# A nanobody on the helical surface of a TipAS domain

The surface covered by this nanobody was largely helical and mixed aromatic and aliphatic side chains with polar ones. It belonged to a TipAS antibiotic-recognition domain-containing protein from Clostridium. All structures and effects described here were computed by a predictive model, not measured.

Target sequence: MCPLLYTNTNNKEKWGDINQETSEIFKGFAELRNSDPGSEEVQELVRRWQKYITDNFYTCTNEILSGLGLMYVEDERFKENLDKNGEGTAKLMAEAIKIYCSK

Starting nanobody: QVQLQESGGGLEQAGDSLRLSCAASGLTSSINGMGWFRQAPGKEREFVAYINSDGSKTYYTNSVKGRFTISRDNAKNTVYLQMNSLKPEDTAVYYCARQRPPGYIDDEDYYDYWGQGTQVTVSS

Computed backbone of the complex, before any changes:
């Protein structure tokens, strides 16, 4: 468990690893928001996110993942939520996913 | 048009059991996670339970863990909440919701369709 990335300071109940891993991945994108979206570090985060969705929510094909990437910047509610981790987080995620799904 | 309809609410005594159903119509949602939330009078709506698309993962808020069981029947596009050992503090309107993007299972912003709710009242 990574206490520095996921603490109960958000006033949310913990659900084992599920919300913690989500938080770690979103904060990881935020930390890299000024990096090249195609870099190894950013692309590995996309792969980690896709695997996490598949293991815990539903089978996340590249087609489905591509649609999520578009929604992160086209839906203001989700864009704002992602950008609470740092302005530009949603944009990085969308650009990185686009690169990942084009390979 | 997607619609979620909760049913099965009612007036119960403490210690009783009740089963809620959430039927989806208009669109098959078998690839989405589903959640139950509840809102007691004068309080904010709170997370109760979550089930992923194939039912292999379930999660519960601490106050209901061990008493409530979420399940789903994807052939019927229906999610259930079996509520055992009911307590007066379980009194609320219960809502089912469809998860839109994966993420925080207890965050309402991650759900895009909501039912109208069904009232559960538990007297001591």
């Amino acid at each position: 468990m990574c206490p520095l990335l996921y603490t109960n300071t958000n006033n949310k109940e913990k659900w084992g690893d599920i919300n913690q891993e989500t938080s770690e991945i979103f904060k990881g994108f935020a930390e890299l928001r000024n990096s090249d979206p195609g870099s190894e570090e950013v692309q590995e985060l996309v792969r980690r996110w896709q695997k996490y969705i598949t293991d815990n929510f539903y089978t996340c094909t590249n087609e489905i993942l591509s649609g999520l990437g578009l929604m992160y910047v086209e839906d203001e509610r989700f864009k704002e939520n992602l950008d609470k981790n740092g302005e530009g987080t949603a944009k990085l995620m969308a650009e990185a996913i686009k690169i990942y799904c084009s390979k | 048009q997607v619609q979620l309809q909760e049913s099965g609410g009612g007036l119960e005594q403490a210690g009783d059991s009740l089963r809620l159903s959430c039927a989806a119509s208009g669109l098959t949602s078998s690839i989405n996670g589903m959640g139950w939330f509840r809102q007691a009078p004068g309080k904010e709506r709170e997370f109760v339970a979550y089930i992923n698309s194939d039912g292999s993962k379930t999660y519960y808020t601490n106050s209901v863990k061990g008493r409530f069981t979420i399940s789903r029947d994807n052939a019927k596009n229906t999610v259930y909440l079996q509520m055992n050992s009911l307590k007066p503090e379980d009194t609320a309107v219960y809502y089912c919701a469809r998860q839109r993007p994966p993420g925080y299972i207890d965050d309402e912003d991650y759900y895009d369709y909501w039912g109208q709710g069904t009232q559960v009242t538990v007297s001591s």

Numbering runs sequentially along each chain, without an antibody scheme. Initially, the binder's CDR2 loop lay against target Asn56, Phe57 and Tyr58, while CDR3 stretched from target Trp15 and Asn19 across hydrophobic residues to Arg77 and Asn81. Each mutation was made in the running best, at first the starting design.

## Trial 1: p.Asp106Glu

The predicted verdict on p.Asp106Glu was a roughly equivalent binder, and the starting design stayed. Like aspartate, the longer glutamate in CDR3 packed against target Trp15 and hydrogen-bonded to Asn19. Contacts elsewhere were both gained and lost, but the position itself seemed to accept either acid.

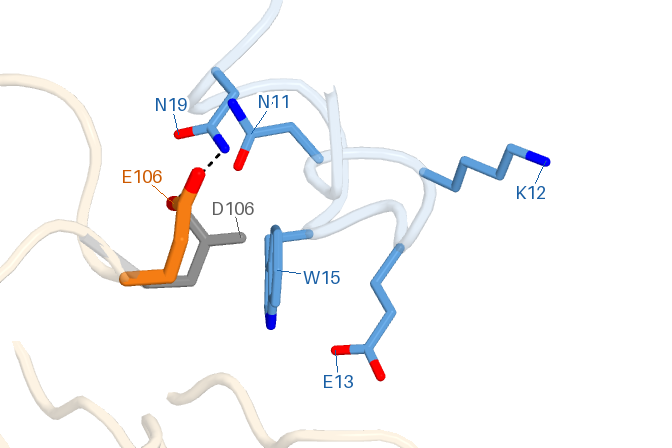
The p.Asp106Glu site near target Trp15 and Asn19, with the old side chain gray, the new one orange and target residues blue. Each close-up shows one of several predicted models, with close polar atoms joined by dashes; only those that persist from model to model count as bonds in the text.

## Trial 2: p.Met34Phe

In the presence of p.Met34Phe, predicted binding appeared greatly enhanced, and the variant became the running best. Neither side chain at this CDR1 position made steady contact with the target. However, binder Asp107 and Tyr110 gained hydrogen bonds to target Asn81, and Tyr110 packed against it while Asp109 ceased to. Position 34 usually faces a nanobody's core, so phenylalanine may have acted indirectly, by altering the support beneath CDR3.

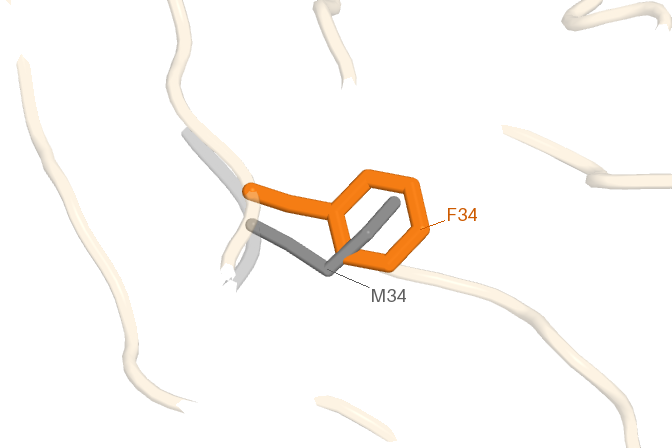
The p.Met34Phe site, with no target residue close enough to be drawn.

## Trial 3: p.Lys57Asp

With p.Lys57Asp installed, the binder was predicted to be far inferior. The CDR2 lysine had only grazed target Asp55 and Asn56, whereas aspartate formed a salt bridge with target Lys14. Binder Asn52 lost its hydrogen bond to the Asn56 backbone, and Asp107 and Tyr110 lost theirs to Asn81. The charge reversal may have shifted the binder, at a cost the new ion pair could not repay.

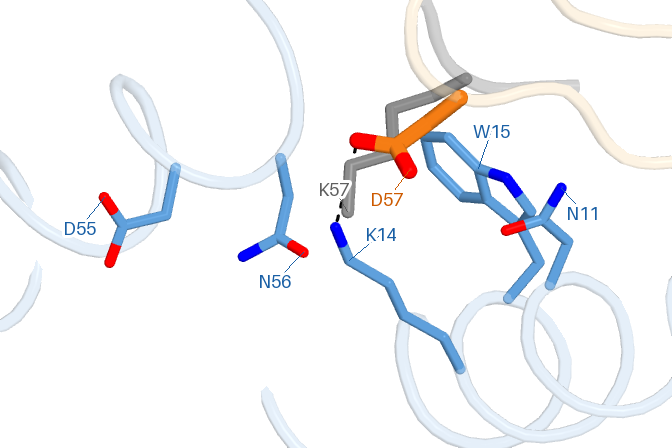
The p.Lys57Asp site with target Lys14, Asp55 and Asn56.

## Trial 4: p.Pro102Phe

Under p.Pro102Phe, modelled target engagement fell far below that of the running best. The CDR3 proline had nestled against target Ile53, Phe57, Tyr58 and Leu68. Phenylalanine reached a different set: Phe26, Trp49, Met71, Tyr72 and Phe78. Binder Pro101 exchanged target Phe78 for Tyr58 and Leu68, and the Asp107 bond to target Asn81 disappeared. The larger ring apparently found hydrophobic partners only by displacing the loop.

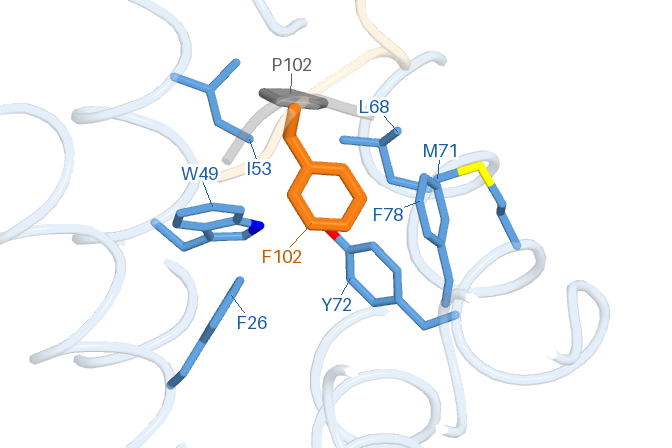
The p.Pro102Phe site with target Phe26, Trp49, Ile53, Leu68, Met71, Tyr72 and Phe78.

## Trial 5: p.Tyr110Ser

The computed consequence of p.Tyr110Ser was severely weakened binding. This CDR3 tyrosine had packed against target Phe78 and Asn81 and hydrogen-bonded to the latter. The variant could not be placed reliably, leaving its contacts unknown. Serine retained a hydroxyl but presumably lacked the necessary reach and packing surface.

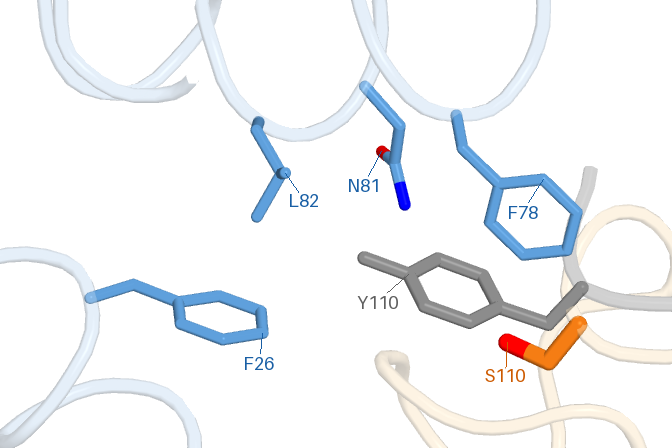
The p.Tyr110Ser site with target Phe26, Phe78, Asn81 and Leu82.

## Trial 6: p.Ser53Gly

The p.Ser53Gly variant, set against the running best, was predicted to bind about equally and was not retained. The CDR2 serine had made two hydrogen bonds to the backbone of target Phe57. Glycine preserved the one between main chains, suggesting that the serine hydroxyl was dispensable.

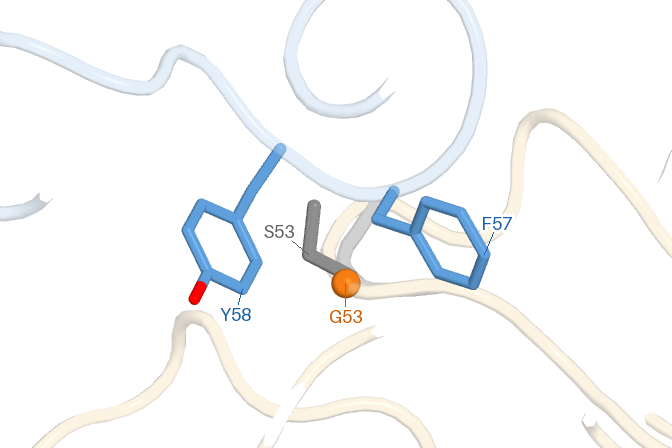
The p.Ser53Gly site with target Phe57 and Tyr58.

## Trial 7: p.Ser53Tyr

For p.Ser53Tyr, the computed verdict was an impaired binder. Tyrosine packed against target Phe57 and Tyr58, but both of serine's hydrogen bonds vanished, as did that from binder Asn52 to the target Asn56 backbone. Taken with the glycine result, this suggested that a small residue here allowed the main chains to meet.

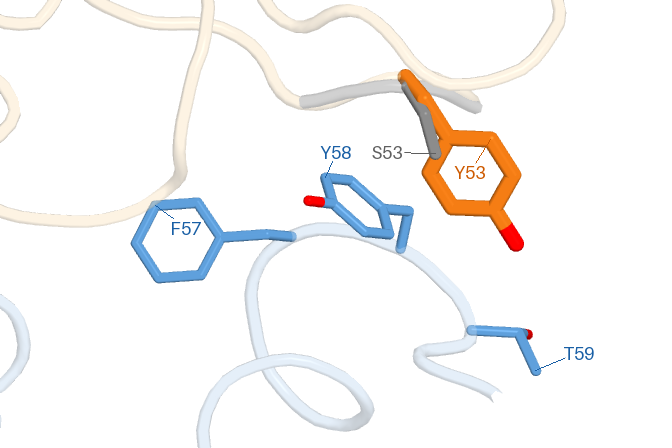
The p.Ser53Tyr site with target Phe57, Tyr58 and Thr59.

## Trial 8: p.Ile105Ser

Modelled binding appeared sharply diminished in the presence of p.Ile105Ser. The CDR3 isoleucine had rested against target Trp15, Ile18 and Phe57, with its backbone hydrogen-bonded to Asn19. No dependable arrangement emerged for the variant. Serine could in principle make the same backbone bond, so the missing hydrophobic bulk was the likelier cause.

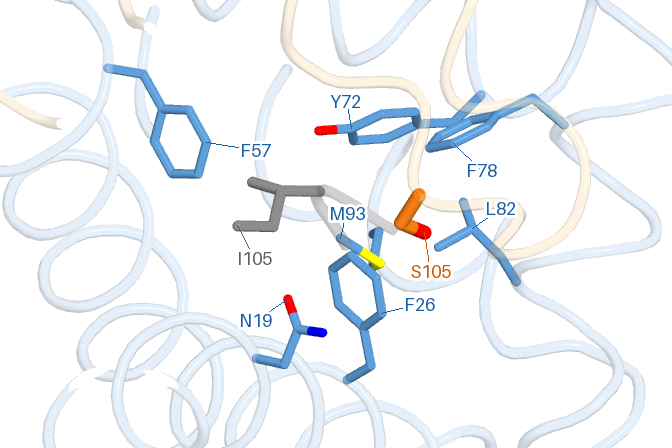
The p.Ile105Ser variant laid onto the earlier design's pose, near target Asn19, Phe26, Phe57 and Phe78.

## Trial 9: p.Tyr110Pro

Once p.Tyr110Pro was installed, the binder was expected to be greatly inferior. Its position on the target was uncertain, as with serine at this site. Proline offered neither an aromatic ring for target Phe78 nor a hydroxyl for Asn81, and it may also have strained the loop. Both replacements pointed to a need for tyrosine's long side chain.

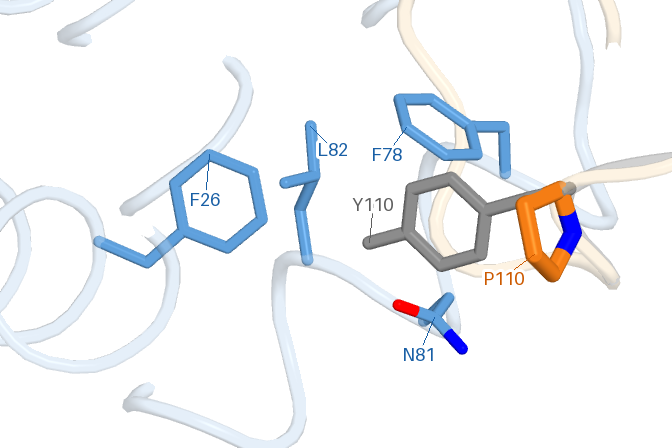
The p.Tyr110Pro variant laid onto the earlier design's pose, with target Phe26, Phe78, Asn81 and Leu82.

## Trial 10: p.Pro101Ala

The predicted effect of p.Pro101Ala was improved target engagement, and this variant, which also carried Phe34, became the running best. Alanine packed against target Met71 and Phe78 just as proline had, so the contacts did not explain the gain. Removing one of two consecutive prolines may have let CDR3 settle more comfortably.

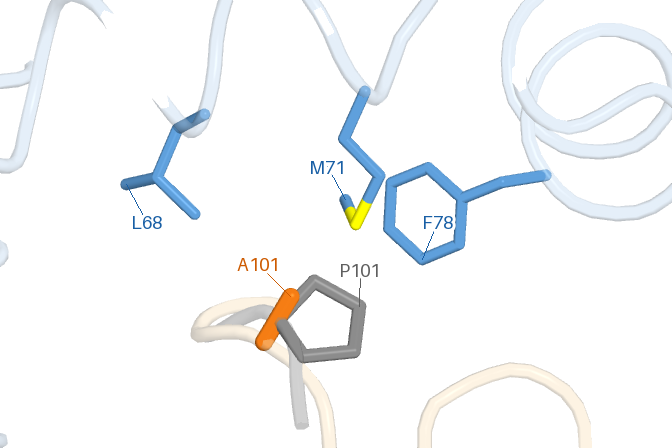
The p.Pro101Ala site with target Leu68, Met71 and Phe78.

## Trial 11: p.Gly103Ser

The expected consequence of p.Gly103Ser was essentially preserved binding, and glycine stayed. Both residues at this CDR3 position only brushed the target, around Asn19, Thr22 and Phe57. Binder Asp109 gained backbone hydrogen bonds to target Arg77 and Asn81 and a salt bridge with Lys84. These gains may have been offset as binder Gln99 and Ala101 lost packing and Ser53 lost a hydrogen bond.

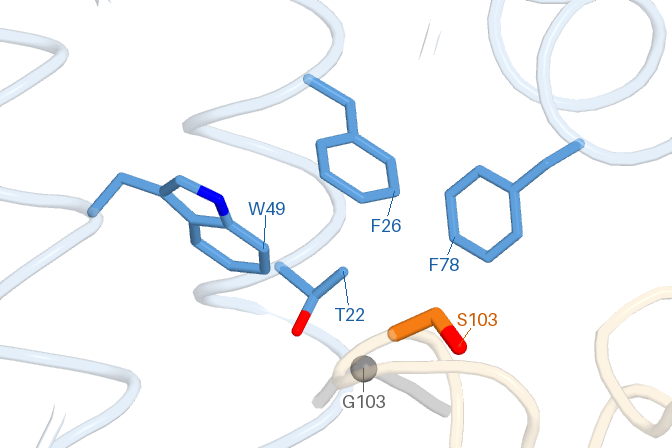
The p.Gly103Ser site with target Thr22, Phe26, Trp49 and Phe78.

## Trial 12: p.Asp107Tyr

Set against the running best, the p.Asp107Tyr variant was a weaker binder in the prediction. The CDR3 aspartate had hydrogen-bonded to target Asn81, which tyrosine scarcely reached, and binder Asp109 also lost its bond to that residue. A compact carboxylate seemed a better partner for the asparagine amide than a bulky ring.

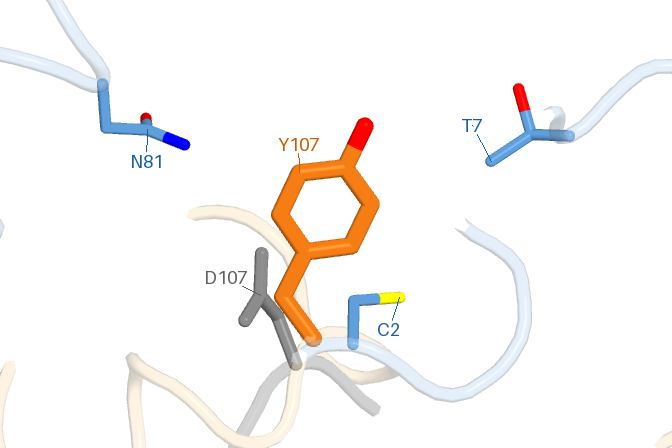
The p.Asp107Tyr site with target Cys2, Thr7 and Asn81.

## Trial 13: p.Tyr59Asn

The modelled verdict for p.Tyr59Asn was a comparable binder, leaving the running best unchanged. The CDR2 tyrosine had packed against target Ile18, whereas asparagine only skimmed the stretch from Trp15 to Ile18. Binder Ile105 also lost its packing against Ile18, suggesting that this target residue contributed little.

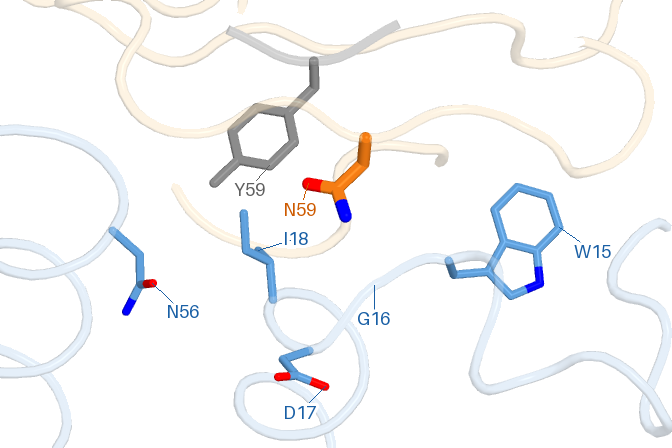
The p.Tyr59Asn site with target Trp15, Gly16, Asp17, Ile18 and Asn56.

## Trial 14: p.Asn52Asp

With p.Asn52Asp present, computed binding appeared diminished. The CDR2 asparagine had hydrogen-bonded to the backbone of target Asn56 and packed against Phe57. Aspartate kept only a faint contact with Phe57, and binder Ser53 lost both its hydrogen bonds, although Lys57 gained one to the target Asp55 backbone. An amide can donate a hydrogen bond to a backbone carbonyl and a carboxylate cannot, which plausibly explained the decline.

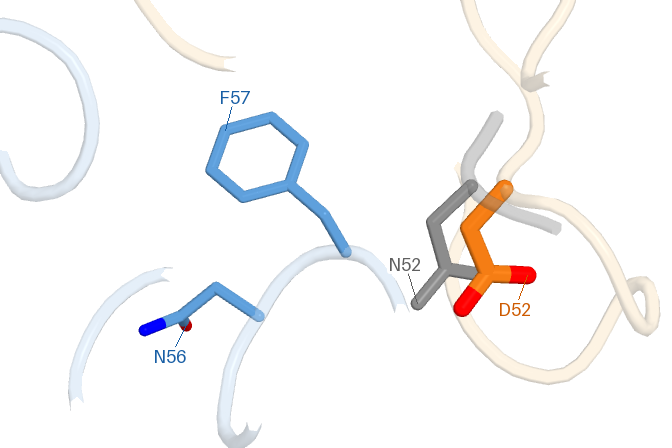
The p.Asn52Asp site with target Asn56 and Phe57.

## Trial 15: p.Pro102Phe

With p.Pro102Phe installed, this time beside Ala101, the binder was predicted to be far inferior. Phenylalanine retained proline's contacts with target Phe57 and Leu68 but traded Ile53 and Tyr58 for Phe26, Trp49, Tyr72 and Phe78. Binder Ala101 gained a backbone bond to target Tyr58 but left Met71 and Phe78, and binder Ile105 left Phe57. In both backgrounds, the bulky ring seemed to unseat its neighbors.

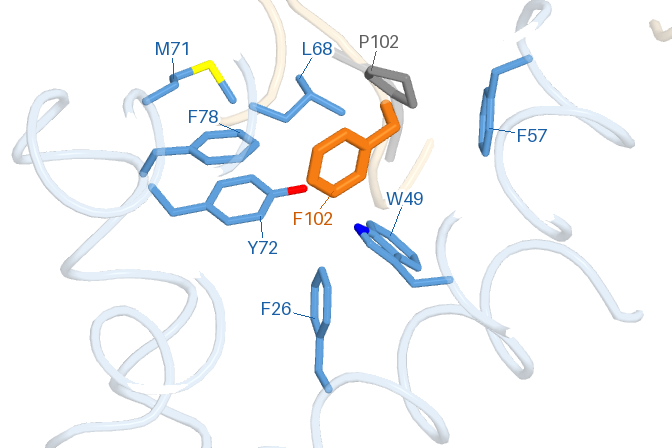
The p.Pro102Phe site with target Phe26, Trp49, Phe57, Leu68, Met71, Tyr72 and Phe78.

## Trial 16: p.Arg100Tyr

Predicted target engagement was greatly reduced by p.Arg100Tyr. The CDR3 arginine had formed a salt bridge with target Asp75, despite the like charge of nearby Arg77. Tyrosine instead packed against Arg77 and Phe78 and hydrogen-bonded to Asn81, while binder Asp107 lost its bond to Asn81 and Pro102 lost contact with target Leu68. Losing the ion pair and disturbing the loop probably outweighed the new contacts, including a salt bridge from binder Asp109 to target Lys84.

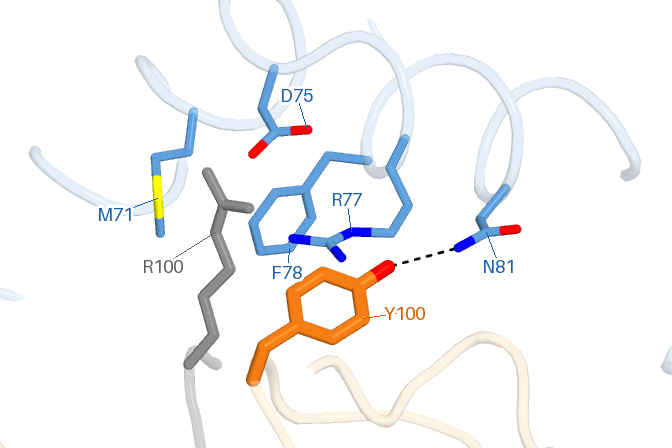
The p.Arg100Tyr site with target Met71, Asp75, Arg77, Phe78 and Asn81.

## The final design and the target's preferences

The best design overall carried p.Met34Phe and p.Pro101Ala. It had a confidently modelled interface and was predicted to bind far better than the starting nanobody.

Final nanobody: QVQLQESGGGLEQAGDSLRLSCAASGLTSSINGFGWFRQAPGKEREFVAYINSDGSKTYYTNSVKGRFTISRDNAKNTVYLQMNSLKPEDTAVYYCARQRAPGYIDDEDYYDYWGQGTQVTVSS

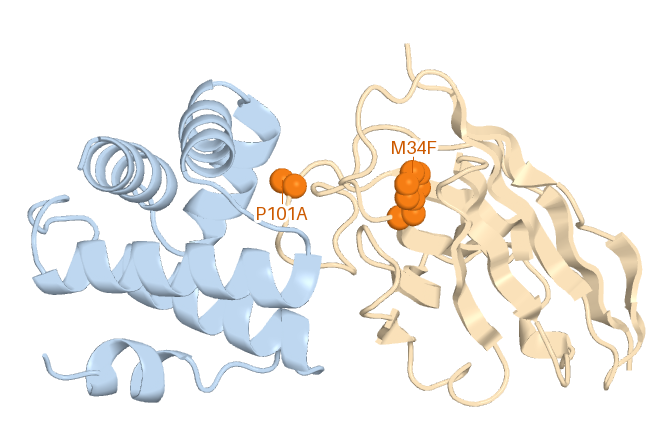
The whole final complex, with the target pale blue, the binder pale orange and side chains that differ from the start as orange spheres.

In CDR3, the predictions favored a closely fitted hydrophobic center: alanine at 101 against target Met71 and Phe78, proline at 102 against Ile53, Phe57, Tyr58 and Leu68, and a nonpolar Ile105 against Phe57. Binder Tyr104 also packed against the target but was never varied. Alongside this center, they favored a positive Arg100 facing target Asp75, and an acidic Asp107 and aromatic Tyr110 bonding to target Asn81.

In CDR2, they favored an amide at 52 and a small residue at 53 to engage the target backbone at Asn56 and Phe57, with lysine preferred to aspartate at 57. Away from the interface, phenylalanine was preferred to methionine at 34. Binder positions 59, 103 and 106 each tolerated the one substitution tried.

The predictions argued against aromatic rings at binder positions 53, 100, 102 and 107, acids at 52 and 57, and shortened side chains at 105 and 110. New contacts generally did not compensate for disturbing the CDR2 hydrogen bonds or the network around target Asn81.